The target is the Two component regulator three Y domain-containing protein from Bacillus cereus.

Target sequence: MSVYAKDADSKAQQESMKTNIFQVKTSEKVTSVDITRDIETPKVGQGITFTGKAEGSSQPVYQFWVKEDGKWRMAQDYSKTNVFKYTLNKNGEYNVSVYAKDADSKAQQESMKVQVLTIR

Starting nanobody, numbered sequentially along the chain: EVQLQASGGGFVQPGGSLRLSCAASGYTFKYYASGWFRQAPGKEREFVSAISSSGDGSTYYADSVKGRFTISRDNSKNTVYLQMNSLRAEDTATYYCAPLRRLFPDGDVLVDDYWGQGTQVTVSS

Computed backbone of the complex, before any changes:
Amino acid sequence: MSVYAKDADSKAQQESMKTNIFQVKTSEKVTSVDITRDIETPKVGQGITFTGKAEGSSQPVYQFWVKEDGKWRMAQDYSKTNVFKYTLNKNGEYNVSVYAKDADSKAQQESMKVQVLTIR
Amino acid sequence: EVQLQASGGGFVQPGGSLRLSCAASGYTFKYYASGWFRQAPGKEREFVSAISSSGDGSTYYADSVKGRFTISRDNSKNTVYLQMNSLRAEDTATYYCAPLRRLFPDGDVLVDDYWGQGTQVTVSS
Repeated sequence: MSVYAKDADSKAQQESMKTNIFQVKTSEKVTSVDITRDIETPKVGQGITFTGKAEGSSQPVYQFWVKEDGKWRMAQDYSKTNVFKYTLNKNGEYNVSVYAKDADSKAQQESMKVQVLTIR
Repeated sequence: EVQLQASGGGFVQPGGSLRLSCAASGYTFKYYASGWFRQAPGKEREFVSAISSSGDGSTYYADSVKGRFTISRDNSKNTVYLQMNSLRAEDTATYYCAPLRRLFPDGDVLVDDYWGQGTQVTVSS
């Protein structure tokens, strides 16, 4: 009943399966990301919901940055959450960018997209 | 430990060319965007050029160098390059390279305080 005489064969099969899993993981990359918003022409004080949508990965993660008063800040760090809610408190031009990557990727990003919007 | 070695500077006449190299170590170079910066005596450090870590390598340039300078990278050598053509006296500076924490879609950059040794570029007749 011991499987130990088959352990070498079983181990080789497990190593082959691990290799296949690894190769599938390295094939998954985000190839594009889009960003949309629920209000096309927002006004001061309105809450805006931005939504990212990545392609090419079954496990995308998203990071959001905003440019306010000429300066970028990270608004939402990498997570599975593809939704970012933001309320604009001053008239002016804003940039909202989304970066996306596969959750297992060690890169800074695999794709990004930006929206420019003007608040009156 | 992050280390950056800029080289290729020198003395050149106006209109001349130089090619700078910056070899990076201590981090996974291919995962980070890279930038070139310069500082002339008595002036603050200023942005020169950046190149994305993405596959086709989007590039960005300060207005003062557009059309004259070209940034490139070679991931197999962990090196970023700056080809400087049509050099002018105002290009005289110490040039530094750095990895970027973020390269934004409009060309803005977020950079840490890790600066390697720079390389001196002097443009004079």

All structures and effects on binding described here were computed, and none was measured in a laboratory.

The first step combined S53P in CDR2 with R102K in CDR3 and was favored by the calculation. The pose shifted, and P53 rested against target Q109, whereas the serine had only grazed target Q108. K102 gave up the arginine's hydrogen bond to Q109, but still bonded to target Q63 and lay against target W65 and Y99, aromatic rings that suit a long side chain. Neither substitution could be credited alone, and the pair became the template.

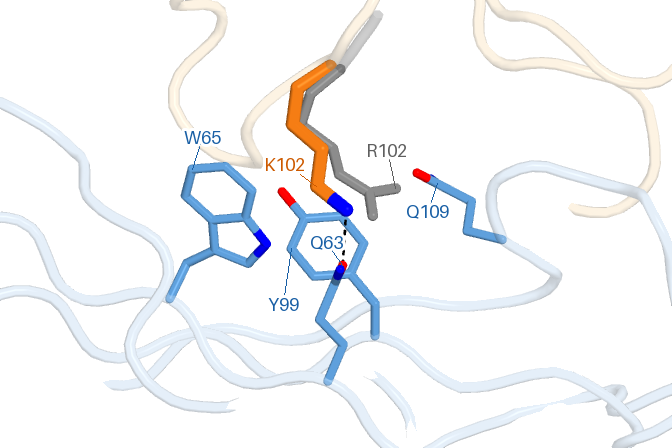
R102K with the old binder laid onto the new pose, showing the old side chain in gray, the new one in orange and target Q63, W65, Y99 and Q109 in blue. Each close-up shows one of several predicted models, with close polar atoms joined by dashes; only those that persist from model to model count as bonds in the text.

D56K in CDR2 made no appreciable difference to predicted affinity and was not kept. Neither side chain held a steady contact, which probably explained the tolerance of a charge reversal. As the binder moved, the backbones of its A33 and L100 lost their hydrogen bonds to target Q108, while that of L103 gained one to target Q109.

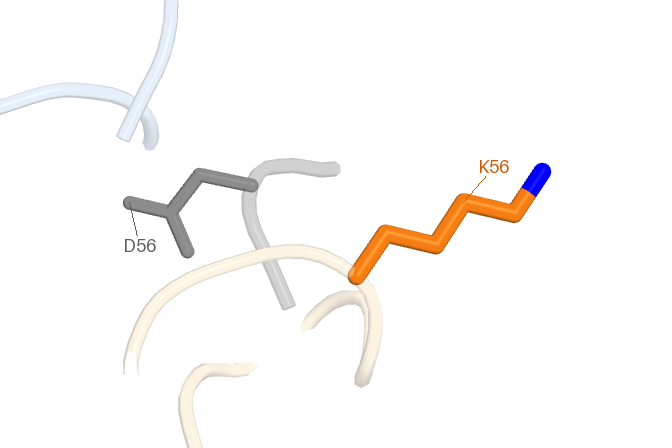
D56K with the old binder laid onto the new pose and no target residue close enough to draw.

K102R with V109T, both in CDR3, was computed to be unfavorable, so the template stayed. Arginine added hydrogen bonds to target Q109 and the backbone of target Q108. Binder T109 kept the valine's backbone pairing with target S2 and Y4 but lost its packing against target V3. Either substitution could have been responsible, but the extra hydrogen bonds did not make a better design.

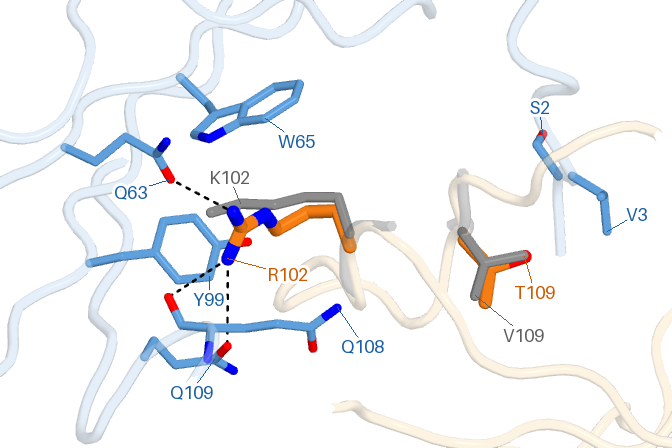
K102R and V109T with target S2, V3, Q63, W65, Y99, Q108 and Q109.

A33Q in CDR1, paired with V109F, was disfavored by the calculation and dropped. Binder Q33 made only the backbone hydrogen bond to target Q108 that alanine had already provided. In the altered pose, F109 lost the valine's contacts with target S2, V3 and Y4. The bulky ring may have fitted poorly, though its effect was not separated from the glutamine's.

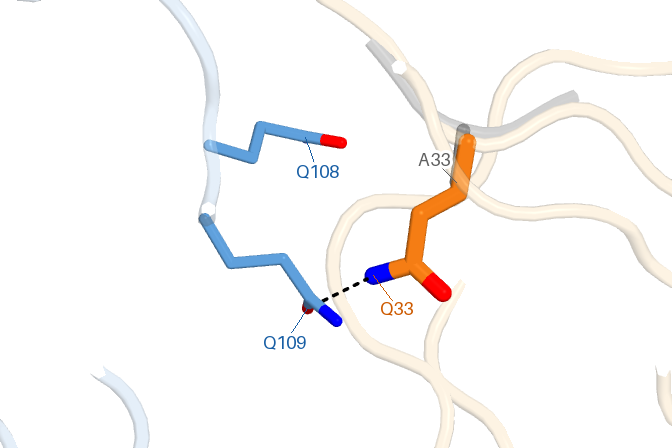
A33Q with target Q108 and Q109.

A33N on its own was expected to enhance affinity, and it joined the template. Asparagine preserved the backbone bond and added side-chain hydrogen bonds to target Q108 and Q109. Elsewhere, binder L103 settled against target M112, and binder D108 bonded to target W72. An amide can both donate and accept hydrogen bonds, making it a good partner for glutamines. Reach probably mattered too, since the longer Q33 had formed no such side-chain bonds.

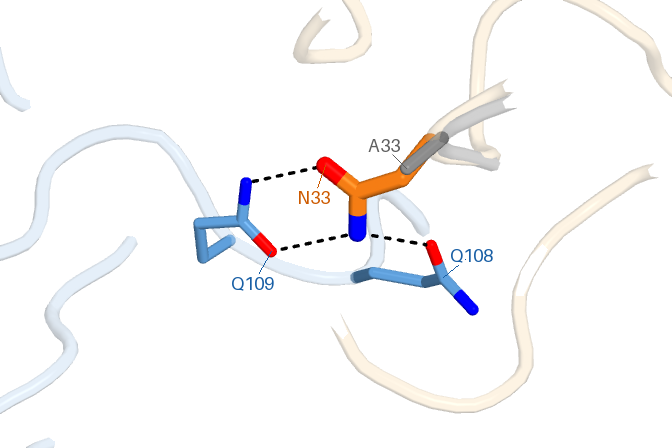
A33N with target Q108 and Q109.

Y31W in CDR1 was computed to be roughly neutral and was left out. Despite a change in pose, tryptophan lay against target K106 and A107 and paired its backbone with target Q108, just as tyrosine had. The larger ring apparently found nothing more to grip.

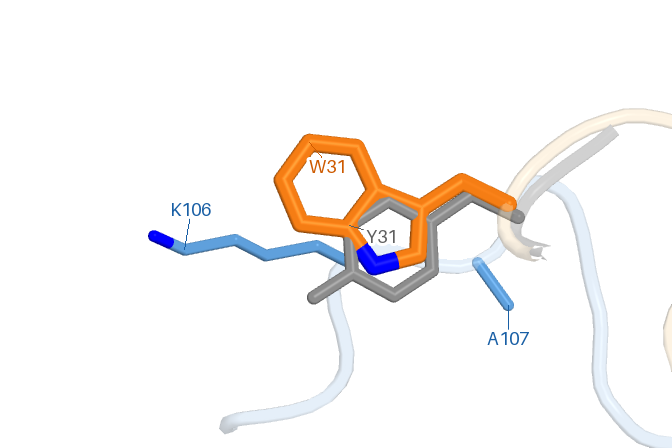
Y31W with target K106 and A107.

L100N in CDR3 was strongly disfavored by the calculation and discarded. Leucine had bonded to target Q108 through its backbone, whereas asparagine only brushed that residue. The binder moved, N33 lost its bonds to Q108 and L103 left target M112, although the L103 backbone gained a bond to target Q109. Because leucine's contact ran through the main chain, its hydrophobic side chain may have served to hold the loops in shape.

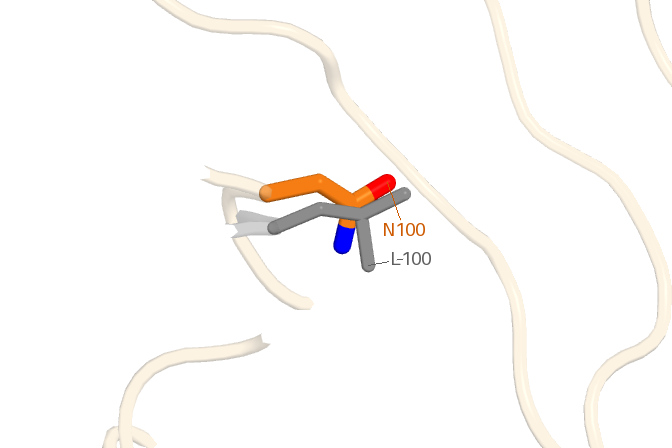
L100N, with no target residue near enough to be drawn.

With F104W in CDR3, predicted affinity stayed about level, and the template retained phenylalanine. Both rings packed against target W65 and W72, and the adjusted pose also brought binder P105 against target K113. This aromatic patch seemed to accept either ring without rewarding the extra size.

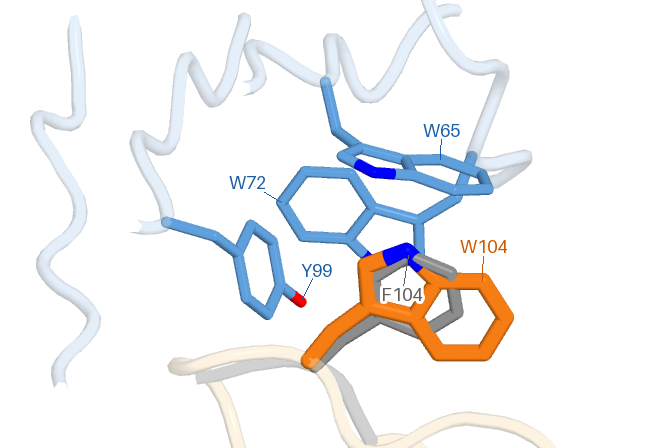
F104W with target W65, W72 and Y99.

The next step, P53K with R101Q in CDR3, was expected to reduce affinity sharply and was not adopted. Proline had only skimmed target Q109, while lysine lay along target A107 and Q109 and bonded to the latter's backbone. Binder S54 also bonded to Q109, and Q101 kept the arginine's backbone bond to target Q108. However, the new pose took binder Y60 and L103 off target M112 and broke the bond from binder D108 to target W72. The gains in CDR2 may have come at the expense of more useful contacts, but neither substitution was tested alone.

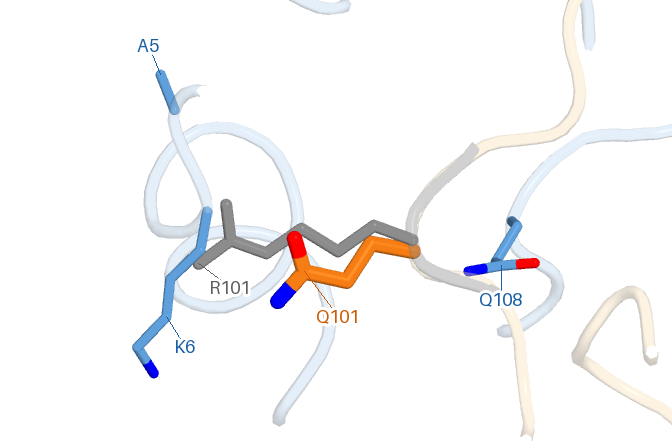
R101Q with the old binder laid onto the new pose, beside target A5, K6 and Q108.

Y31D together with D112Y in CDR3 was computed to be favorable and became the new template. D31 kept the tyrosine's contacts with target K106, A107 and Q108, so these did not require a ring. Binder Y112 lightly touched target Q108, where aspartate had made no lasting contact, and binder P105 gained packing against target K113. A negative charge near K106 could have helped, but no salt bridge appeared, and the source of the gain remained uncertain.

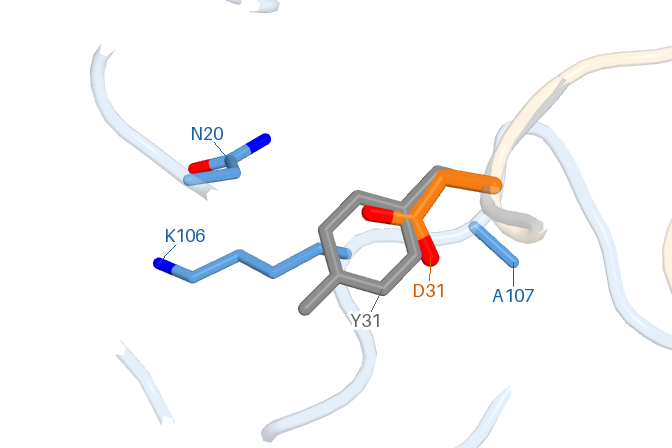
Y31D with the old binder laid onto the new pose, beside target N20, K106 and A107.

D56L with R101Y was computed to be highly unfavorable and was set aside. Position 56 still had no steady partner. Y101 traded the arginine's backbone bond to target Q108 for packing against target W65, and the binder shifted. Its N33 lost the bond to target Q109, L103 left target M112, and P105 exchanged target K113 for W72. Both large setbacks involving position 101 had removed arginine, which suggested that it mattered, although a second substitution accompanied it each time.

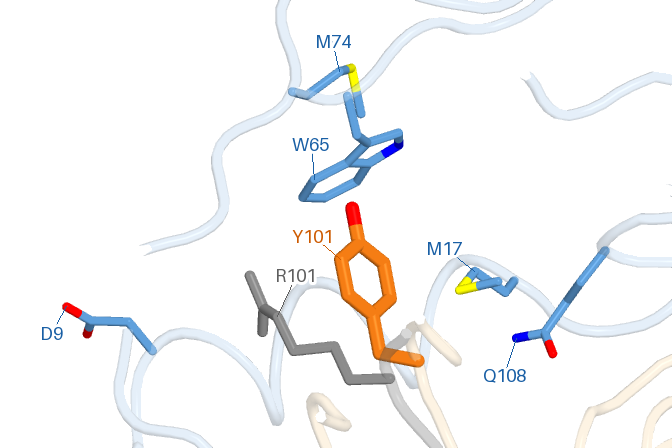
R101Y with target D9, M17, W65, M74 and Q108.

G26D in CDR1 plus S54G in CDR2 was expected to reduce affinity and was not carried forward. Position 26 had no steady target contact either way. G54 just reached target E110, where serine had held no stable contact, and binder P105 came away from target K113. These small differences did not readily explain the result, though removing or adding glycine can alter a loop's preferred shape.

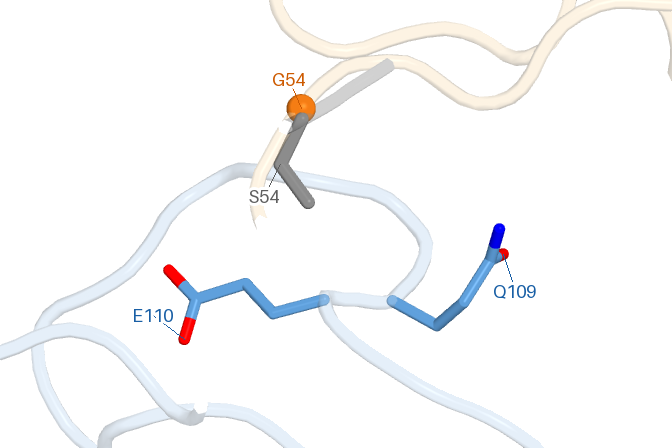
S54G with target Q109 and E110.

Restoring starting residues with D31Y and K102R was disfavored by the calculation, leaving the template intact. The pose changed, but Y31 made the same contacts as aspartate. R102 again added bonds to target Q109 and the backbone of target Q108 while retaining the lysine's partners. The contacts did not account for the decline.

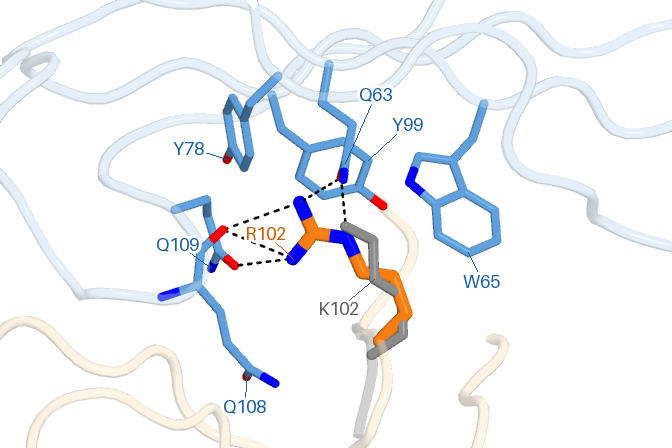
K102R with target Q63, W65, Y78, Y99, Q108 and Q109.

The calculation was essentially indifferent to D113S in CDR3, which was not retained. Neither aspartate nor serine engaged the target steadily, so this charge appeared to contribute little.

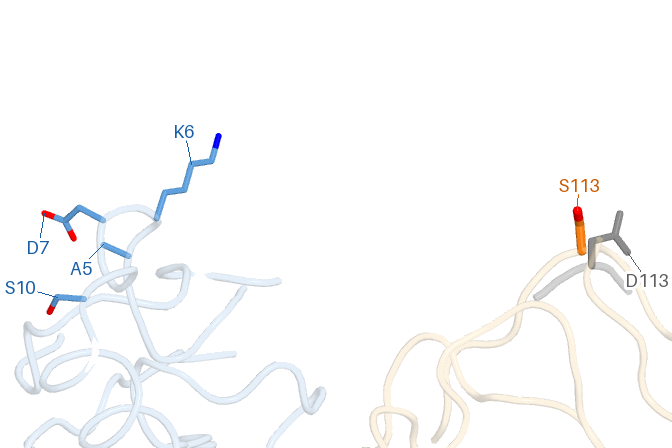
D113S with target A5, K6, D7 and S10.

D56E likewise left predicted affinity about where it was, and the template stood. The pose moved, but the longer acid found no stable partner. Together with D56K, this suggested that the sign of the charge here was unimportant.

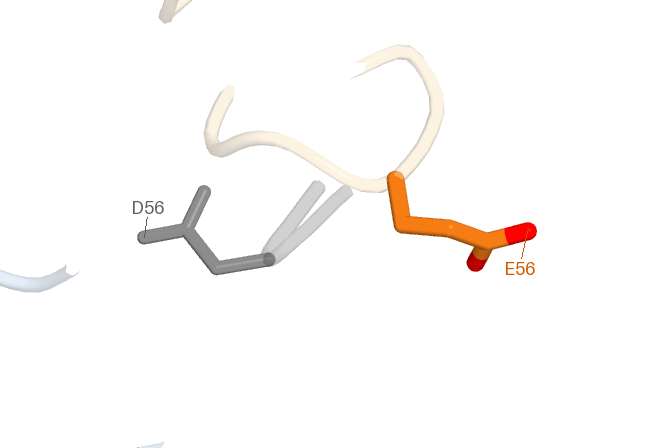
D56E with the old binder laid onto the new pose and no target residue within drawing range.

K102I with F104L was heavily disfavored by the calculation and abandoned. Binder K102 had bonded to target Q63 and lain against target W65 and Y99, while F104 had packed against W65 and target W72. The variant could not be placed reliably on the target, so its contacts were unknown. Isoleucine has no polar tip and leucine has no ring, and either loss or both may have undermined the fit to this aromatic surface.

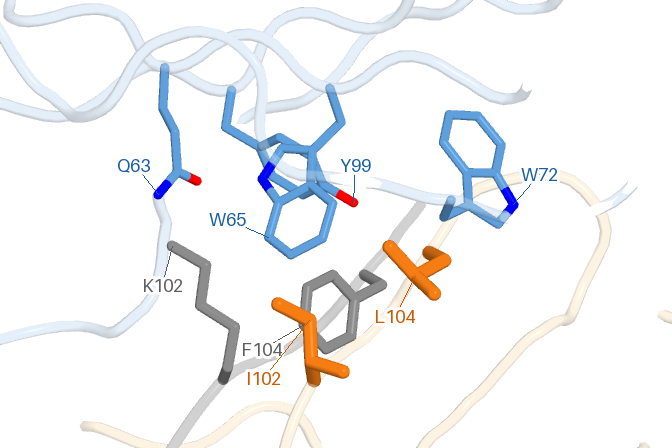
K102I and F104L with target Q63, W65, W72 and Y99.

K102R with Y112S was computed to be unfavorable and was not taken up. Arginine formed its extra bonds to target Q108 and Q109 once more, binder S112 lost the tyrosine's light touch on Q108, and the shifted pose separated binder P105 from target K113. Every return to arginine had now fared worse, pointing toward lysine, though always alongside another substitution.

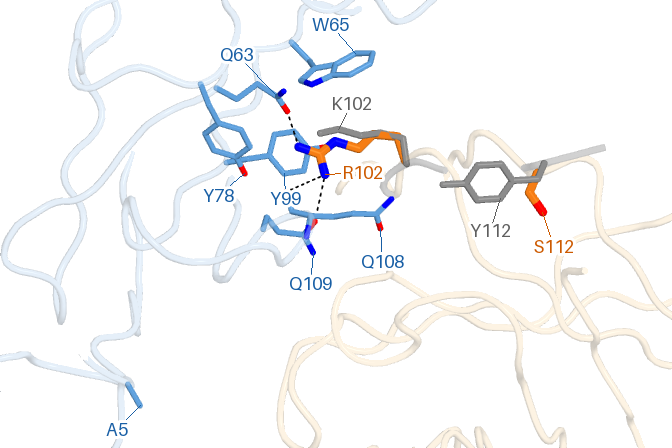
K102R and Y112S with target A5, Q63, W65, Y78, Y99, Q108 and Q109.

P99I with D108V, both in CDR3, was expected to reduce affinity, and the template was unchanged. Binder position 99 had no steady target contact before or after. V108 still lay against target W72 but lost the aspartate's hydrogen bond to it and the salt bridge to target K67, while binder P105 swapped target K113 for W72. Losing the carboxylate was a plausible cause, although replacing proline could also have reshaped the loop.

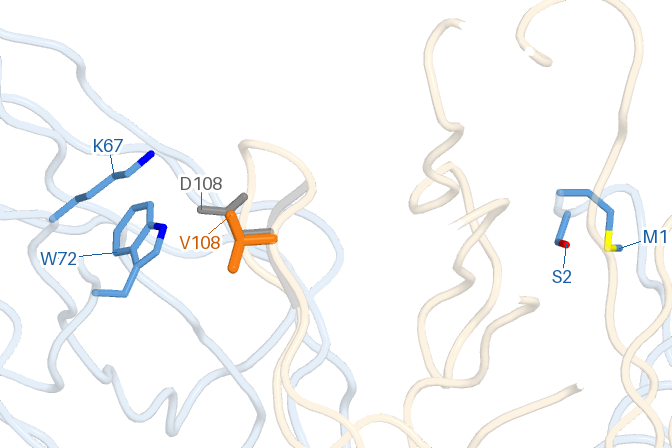
D108V with target M1, S2, K67 and W72.

The best design overall was therefore the template from the tenth step, carrying Y31D, A33N, S53P, R102K and D112Y. The calculation strongly favored it over the starting nanobody and modelled its interface with confidence.

Final sequence: EVQLQASGGGFVQPGGSLRLSCAASGYTFKDYNSGWFRQAPGKEREFVSAISPSGDGSTYYADSVKGRFTISRDNSKNTVYLQMNSLRAEDTATYYCAPLRKLFPDGDVLVYDYWGQGTQVTVSS

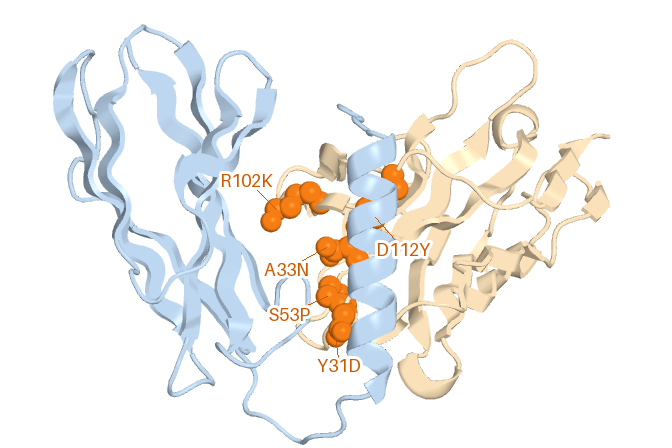
The whole final complex, with the target in pale blue, the binder in pale orange and side chains that differ from the start as orange spheres.

Taken together, the predictions favored a binder that held both the target's K106 to Q109 loop and its neighboring strands. At the loop, they favored a short amide at binder position 33 to bond with target Q108 and Q109, supported by backbone bonds from binder positions 31, 33, 100 and 101. Leucine was much preferred to asparagine at 100, and arginine looked worth keeping at 101.

On the strands, the favored design placed a long, polar-tipped side chain at 102, probably best as lysine, against target Q63, W65 and Y99. It had an aromatic ring at 104 against target W65 and W72, and acids at 106 and 108 facing target K67. Binder Y60 and L103 covered target M112, and binder P105 lay over target S97, M112, K113 and V114. Of these residues, Y60, L103, P105 and D106 were never varied, so only their modelled contacts supported them.

The predictions offered little reward for larger rings at 31 or 104, or for charge changes at 56 or 113. They argued against making 100 polar, replacing 102 and 104 together with aliphatic residues and, less certainly, removing the acid at 108. They also cautioned against adding local contacts at the cost of the wider fit, since every large setback with a usable pose had pulled binder L103 away from target M112.